# A helical minibinder on a Mor transcription activator domain

The target was a bacterial protein containing a Mor transcription activator domain. Its site combined a hydrophobic helical face, a loop with exposed backbone, an acidic patch and several arginines. The starting binder had 75 residues in three helices.

Target sequence: MISEDLERTIRTALSSAGIAQAEHVAASIMRAIRAEFEGESIYIDRQCSARVAERNRIIARAIADNASIDRLASRFGVTARLIRMIRAQYRQGRITP

Starting binder: MNNSEDYTDEEKNELIDEAFDVIEELAEKNPSFGKAQPPLQDFLQTFIAKYMDMPRGVRAFKKILEIFKELLRSQ

Predicted starting complex, target first:
Amino acid sequence: MISEDLERTIRTALSSAGIAQAEHVAASIMRAIRAEFEGESIYIDRQCSARVAERNRIIARAIADNASIDRLASRFGVTARLIRMIRAQYRQGRITP
Amino acid sequence: MNNSEDYTDEEKNELIDEAFDVIEELAEKNPSFGKAQPPLQDFLQTFIAKYMDMPRGVRAFKKILEIFKELLRSQ
């Protein structure tokens, strides 16, 4: 995904939530990224996003099977807080294993 | 030597935790923002997975966090 696609992705997410400033916030995020990468393209493609989503579904299934949060954090190389957030999303029905 | 990074793992984890705290607080104060939470979390998690290994990725993430903090203050 090129820079224009990333900005559109962020803007669409914010707009779907009814954030009135979606264009401004998305543009500000892109300026921050460009400032640190100095015109280099960053690349968040659909394949990378799909891999993260699949990882999170696997984590949610393990949580449903009562796996330890600390063990999952170690196994997947993420923070325990991220595991707890995935658990919350699972309990809210936002992630289906 | 394992000291080639400007940022420790603890520093990165604190930034990550703070970012998700801010997103949760935005969702609490602004019910409309709750619908944006899953897509924004997907963006943040993907960015973390791909770019937090490098100092400029951490610096960009810090700036992104400040943008969300400003949004929170405007609520």

All structures and binding effects were computed, not measured, and may be mistaken. Each step was compared with the running best, which changed only where stated. Substituted positions belong to the binder, and the partners they touch belong to the target.

## The acidic patch and the binder's first helix

Step 1 combined A36I, R59S and K63Y. A36 had rested on target A17, while R59 and K63 formed salt bridges with target E36. Predicted affinity decreased sharply. No reliable binding arrangement emerged; losing the positive charges beside E36 was one possible cause.

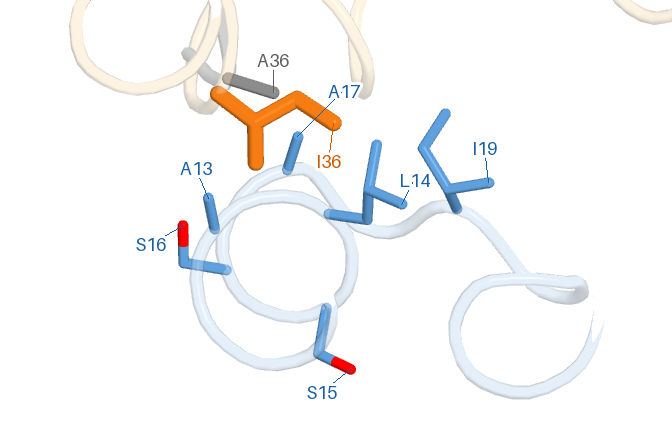
A36I overlaid on the earlier pose near target L14, A17 and I19, with the old side chain gray, the new orange and the target blue. Each close-up shows one of several predicted models, with close polar atoms joined by dashes; some don't hold up in repeat predictions, and the text doesn't count them.

Step 2 made R56V, S74P and Q75N. R56 had lain against target E36 and F37 and paired with E40; S74 grazed Q21, and Q75 had no lasting partner. The variant came out far behind in the prediction. Its placement was uncertain, although valine could not have preserved the salt bridge.

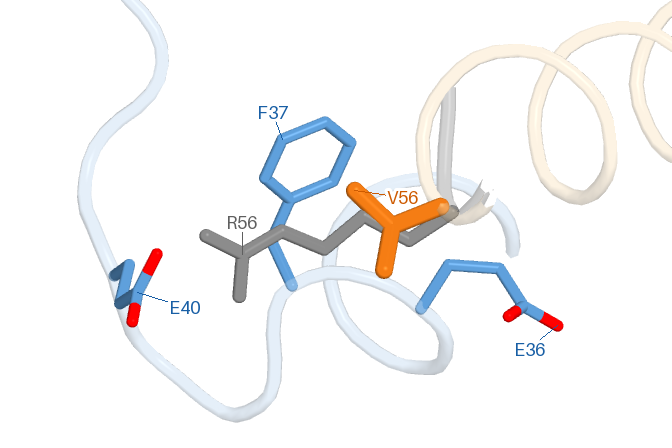
R56V overlaid on the earlier pose beside target E36, F37 and E40.

Step 3, D21E, lengthened an acid that had formed a salt bridge with target R81. Predicted affinity increased, making this the running best. E21 only brushed R81, but binder D17 gained a hydrogen bond to target T79 and binder F33 reached L14. Any benefit was probably indirect.

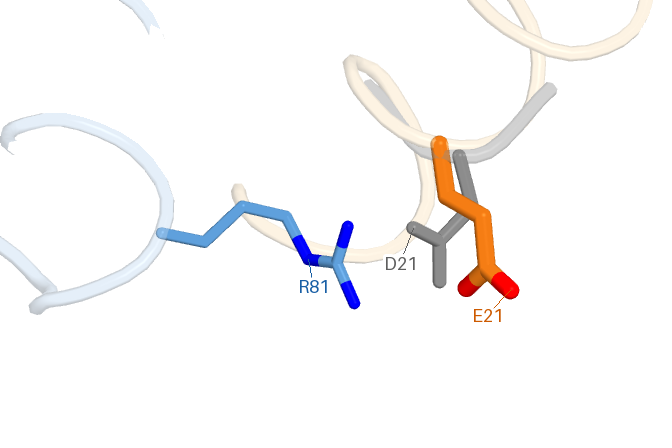
D21E beside target R81.

## The central helix and its flanks

Step 4 introduced T46R, R59F and K63H. T46 had touched target I44 and C48, and the other two had paired with E36. This combination came out behind in the prediction. R46 hydrogen-bonded to S49, but the E36 salt bridges vanished and binder F43 and F47 left target I44. Either loss could have mattered.

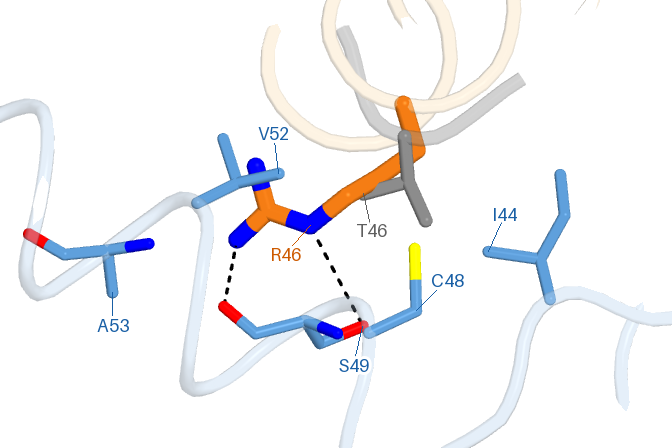
T46R among target I44, C48, S49 and V52.

In step 5, A36V, L40N and D42Y replaced residues that had contacted target A13 and L14, grazed I10 and L14, and grazed S49, respectively. Predicted affinity decreased. Y42 reached A53, but V36 merely skimmed S16 and N40 skimmed L14. A polar amide may have suited that hydrophobic surface poorly.

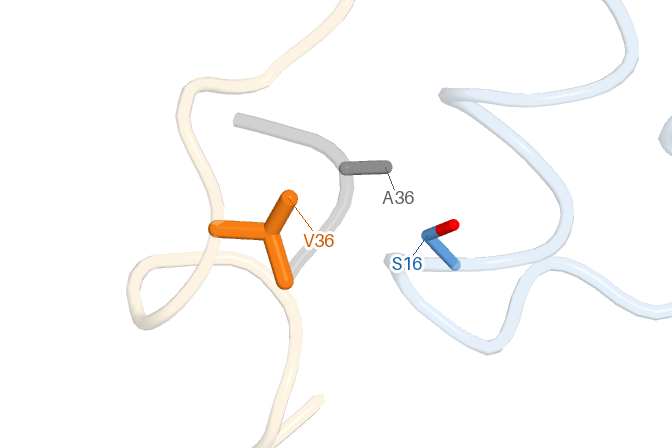
A36V near target S16, with the old binder overlaid on the new pose.

Step 6 was K50Q. The lysine had hydrogen-bonded to the backbone of target Y43 and touched C48. The variant came out ahead in the prediction and became the running best. Glutamine kept both interactions and added a backbone hydrogen bond with D45. An amide can both donate and accept hydrogen bonds, which likely suited this exposed backbone.

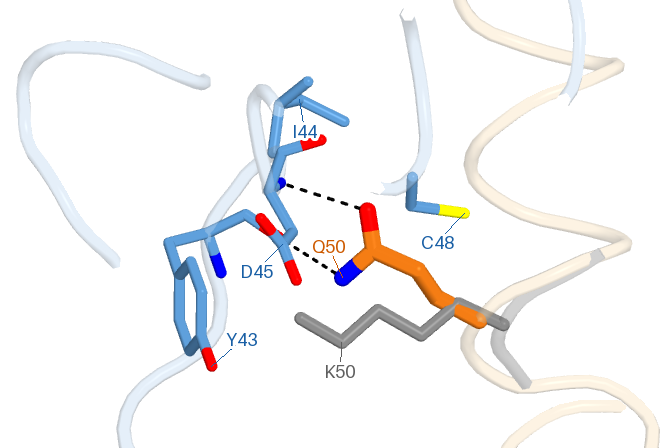
K50Q beside target Y43, I44, D45 and C48.

Step 7 joined E21D, A49E and I67T. E21 had brushed target R81, A49 had brushed C48 and V52, and I67 had covered S28 and I29. A large decrease in predicted affinity followed. E49 gained a salt bridge with R55, but D21 lost contact and T67 shifted to V25 and S28. Uncovering hydrophobic I29 may have added to the cost of reversing step 3.

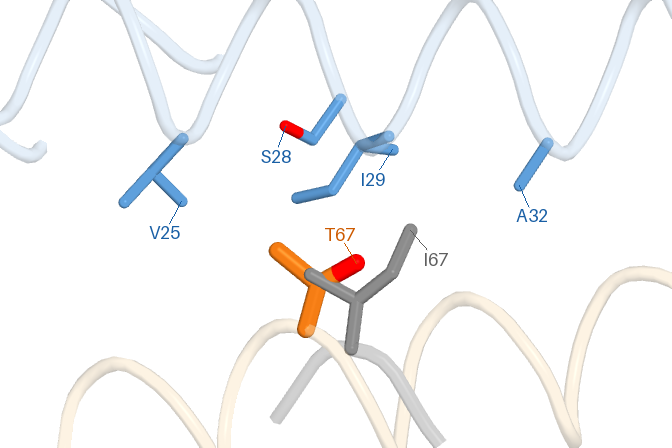
I67T near target V25, S28 and I29.

Step 8 made Q41F, T46L and R56K. Q41 had touched target M85 and hydrogen-bonded to Q89; T46 had touched I44 and hydrogen-bonded to S49; R56 had paired with E40. The trio came out behind in the prediction. F41 spread across L82, M85, I86 and Q89, L46 met S49 and V52, and K56 kept the salt bridge. The added hydrophobic contact perhaps failed to repay the lost hydrogen bonds and I44 contact.

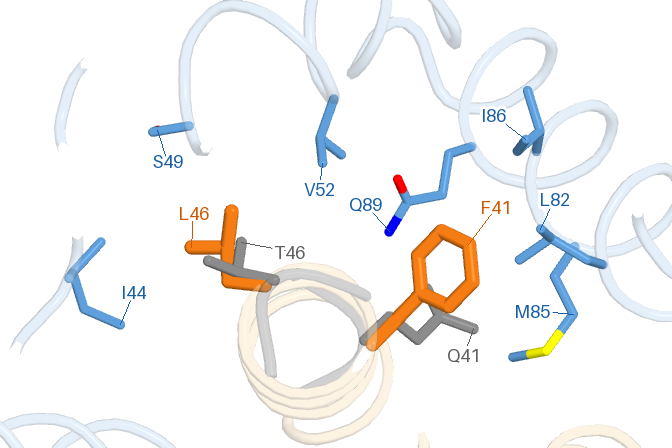
T46L and Q41F near target I44, S49, V52, M85 and Q89.

Step 9 tested Q41M alone, replacing the same partner of target M85 and Q89. Predicted affinity decreased. Methionine retained M85 but lost the Q89 hydrogen bond, and binder D17 exchanged T79 for a salt bridge with R81. The missing hydrogen bonds plausibly mattered in this setting.

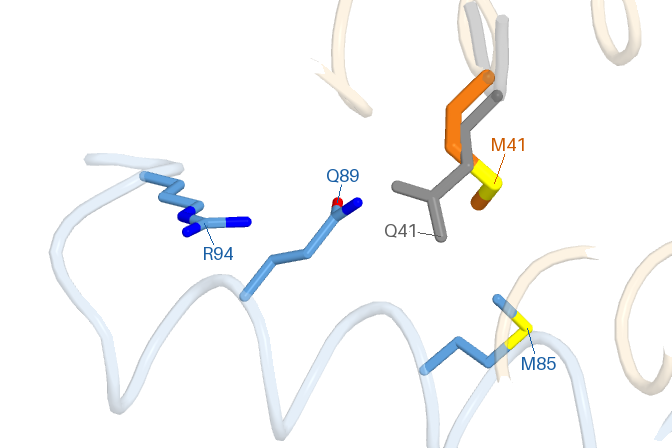
Q41M near target M85, Q89 and R94.

Step 10 isolated R56K, where arginine had contacted target E36, F37 and E40. Predicted affinity was essentially unchanged. Lysine kept F37 and the E40 salt bridge, suggesting that either positive side chain served.

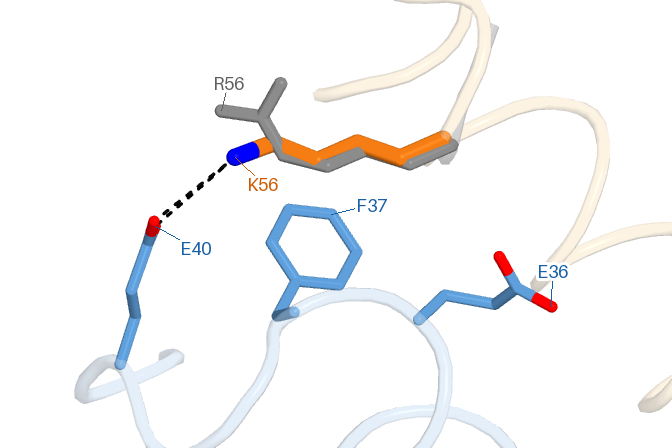
R56K beside target E36, F37 and E40.

Step 11 combined Q41E, Q50K and R56K, whose predecessors had engaged target Q89, the Y43 and D45 backbone, and E40, respectively. The design came out behind in the prediction. E41 and K50 gained salt bridges with R94 and D45, and K56 held E40, but the D45 backbone bond disappeared. As in step 6, that bond seemed preferable to a charge at position 50.

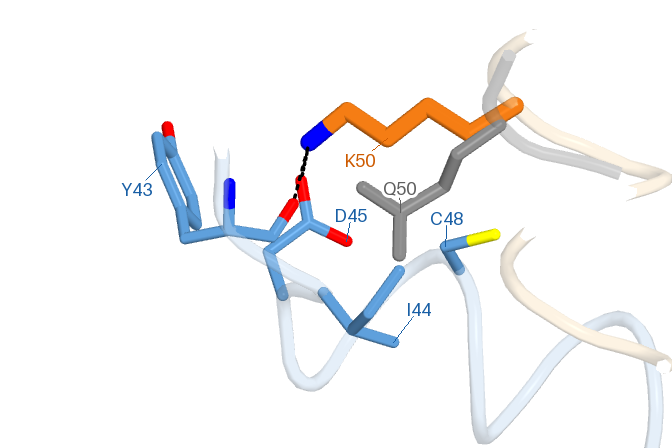
Q50K beside target Y43, D45 and C48.

## Around the target's first two helices

Step 12, P39G, removed a ring that had rested on target A13. Predicted affinity held level. Glycine hardly reached A13, so this contact apparently contributed little.

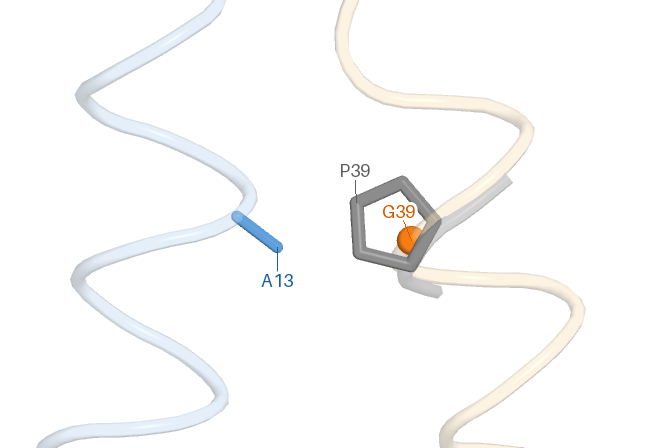
P39G beside target A13.

Step 13 applied F33M to a loop residue touching target I19. The variant ran about even in the prediction. Methionine settled against A17 while binder K35 left it, perhaps an equal exchange.

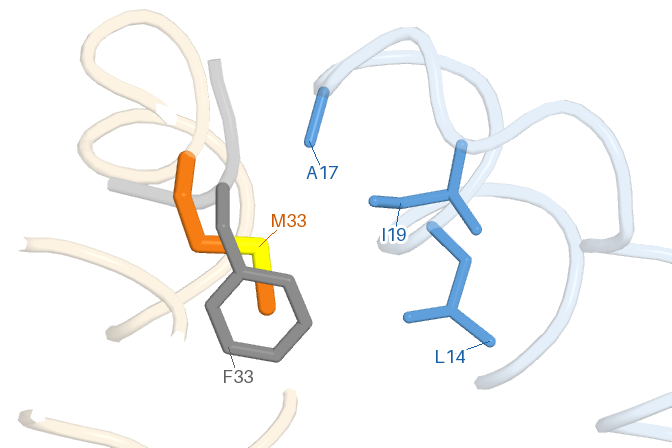
F33M near target L14, A17 and I19.

In step 14, K35Q replaced a lysine lying against target A17. Predicted affinity decreased. Q35 made a backbone-mediated hydrogen bond with R94 and binder F33 bonded to A17, while binder Q45 lost M85 and binder F68 lost I29. These scattered changes offered no clear explanation.

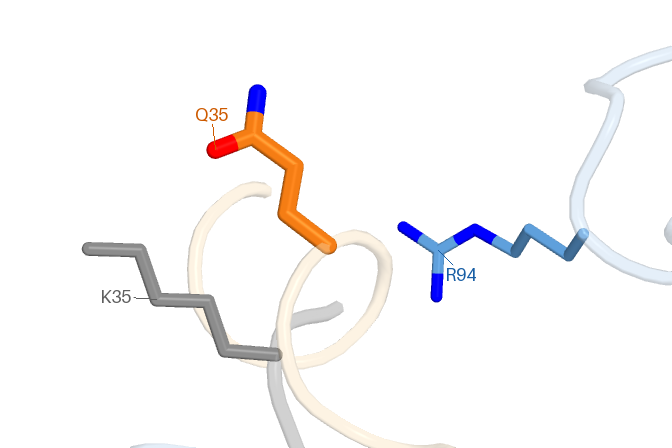
K35Q near target R94, with the old binder overlaid on the new pose.

Step 15, F68L, shrank a side chain touching target I29. There was no appreciable change in predicted affinity. Leucine made no persistent contact, suggesting that the ring's contact was dispensable.

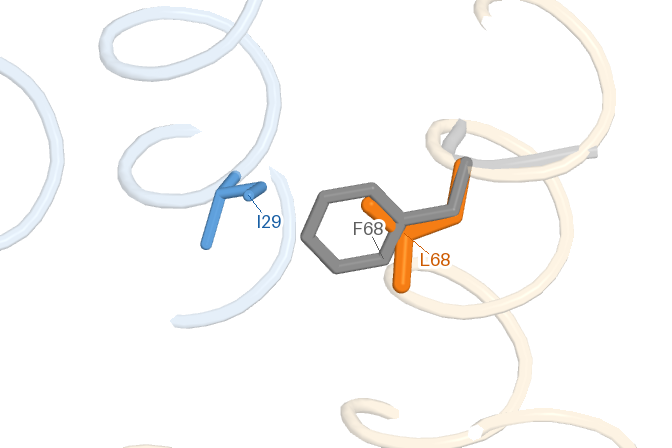
F68L near target I29.

## The binder's loop and its second and third helices

Step 16 brought A36N, P38D and T46I. A36 had grazed target A13, L14 and A17, P38 had touched R94, and T46 had met I44 and hydrogen-bonded to S49. Predicted affinity increased, and all three entered the running best. N36 formed backbone-to-backbone hydrogen bonds with S16 and A17, and D38 paired with R94. I46 kept I44 and S49 and added V52, perhaps because it branches like threonine but offers more nonpolar surface. No single substitution could be credited.

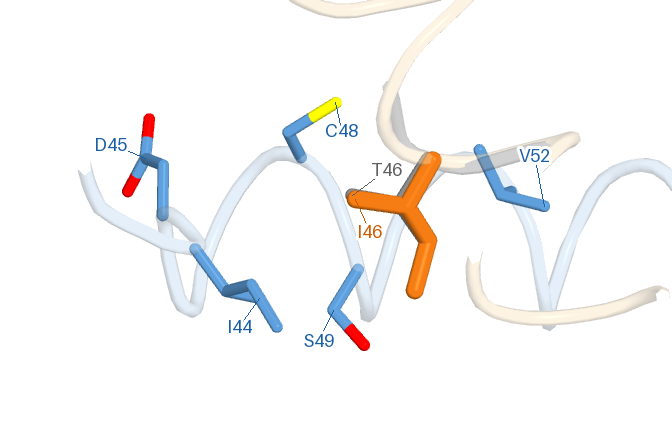
T46I among target I44, C48, S49 and V52.

Step 17 made Q37I, Q41M and R56K. Q37 had skimmed target A17, Q41 had engaged M85 and Q89, and R56 had paired with E40. The combination came out ahead in the prediction and became the running best. I37 nestled against A17, M41 kept M85, K56 kept E40, and binder M54 reached F37. Since Q41M alone had been unfavorable and R56K neutral, Q37I was a plausible contributor, though the background had changed too.

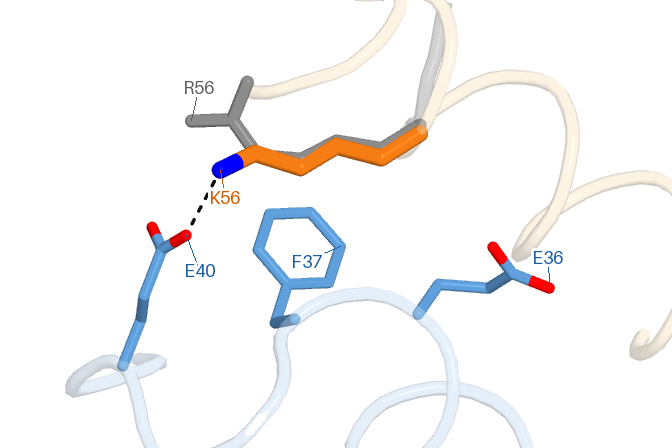
R56K with target E36, F37 and E40.

Step 18 introduced P39H, Y51V and K63W. P39 had touched target A13 and S16, Y51 had covered F37 and I42 while bonding to the Y43 backbone, and K63 had paired with E36. Predicted affinity decreased steeply. H39 kept its partners, but V51 retained only F37, and W63 lay on A32 and A35 without a salt bridge. The lost polar interactions and reduced packing at position 51 were likely causes.

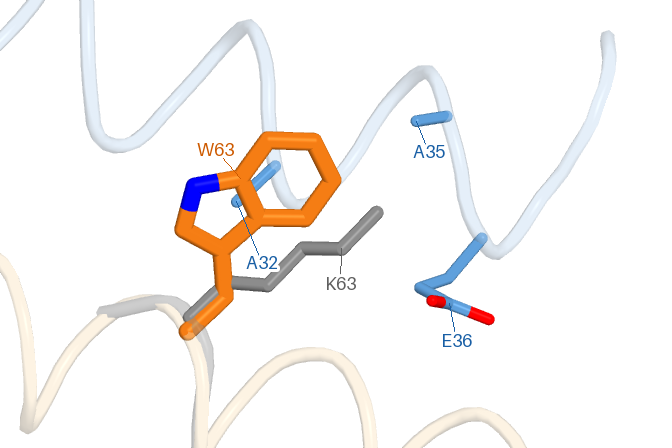
K63W near target A32, A35 and E36.

Step 19, S32K, altered a loop residue with no stable partner. Predicted affinity stayed about the same. Lysine reached target G18, apparently too peripheral a contact to matter.

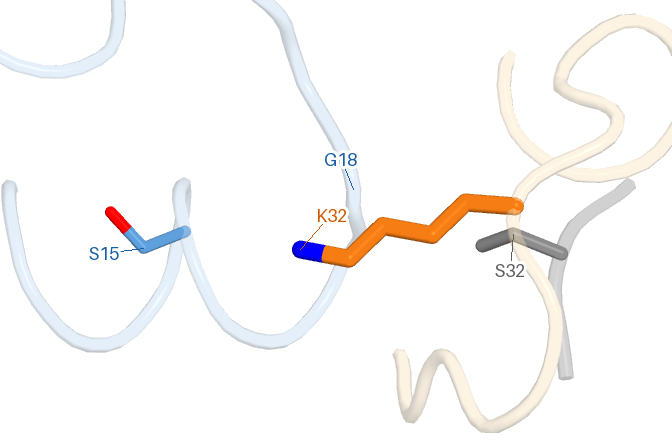
S32K near target S15 and G18.

## The whole interface

The best design came from step 17 and carried D21E, A36N, Q37I, P38D, Q41M, T46I, K50Q and R56K. It came out far ahead of the start in the prediction, with a confidently modelled interface.

Final binder: MNNSEDYTDEEKNELIDEAFEVIEELAEKNPSFGKNIDPLMDFLQIFIAQYMDMPKGVRAFKKILEIFKELLRSQ

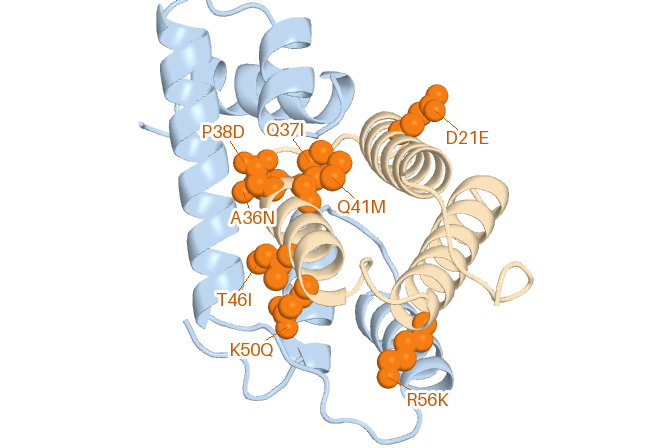
The final complex, with the target pale blue, the binder pale orange and side chains differing from the start as orange spheres.

The predictions favored a hydrophobic core with well-placed polar partners. Binder F43, I46, F47, I64 and I67 covered target I10, I29, I33 and I44, though most were never varied individually. Binder Q50 and Y51 supplied hydrogen bonds to the target's exposed backbone, with glutamine preferred over lysine at 50. Positive side chains at 56, 59 and 63 matched target E36 and E40. Glutamate was preferred over aspartate at 21, and the favored combinations placed asparagine at 36, a nonpolar residue at 37 and an acid at 38, facing target R94.

The predictions tolerated the single substitutions tried at 32, 33, 39 and 68, while methionine at 41 appeared to depend on context. They argued against K35Q and against combinations that removed the positive charges, shrank Y51, or made L40 or I67 polar. Extra salt bridges or bulk did not compensate when established contacts were given up.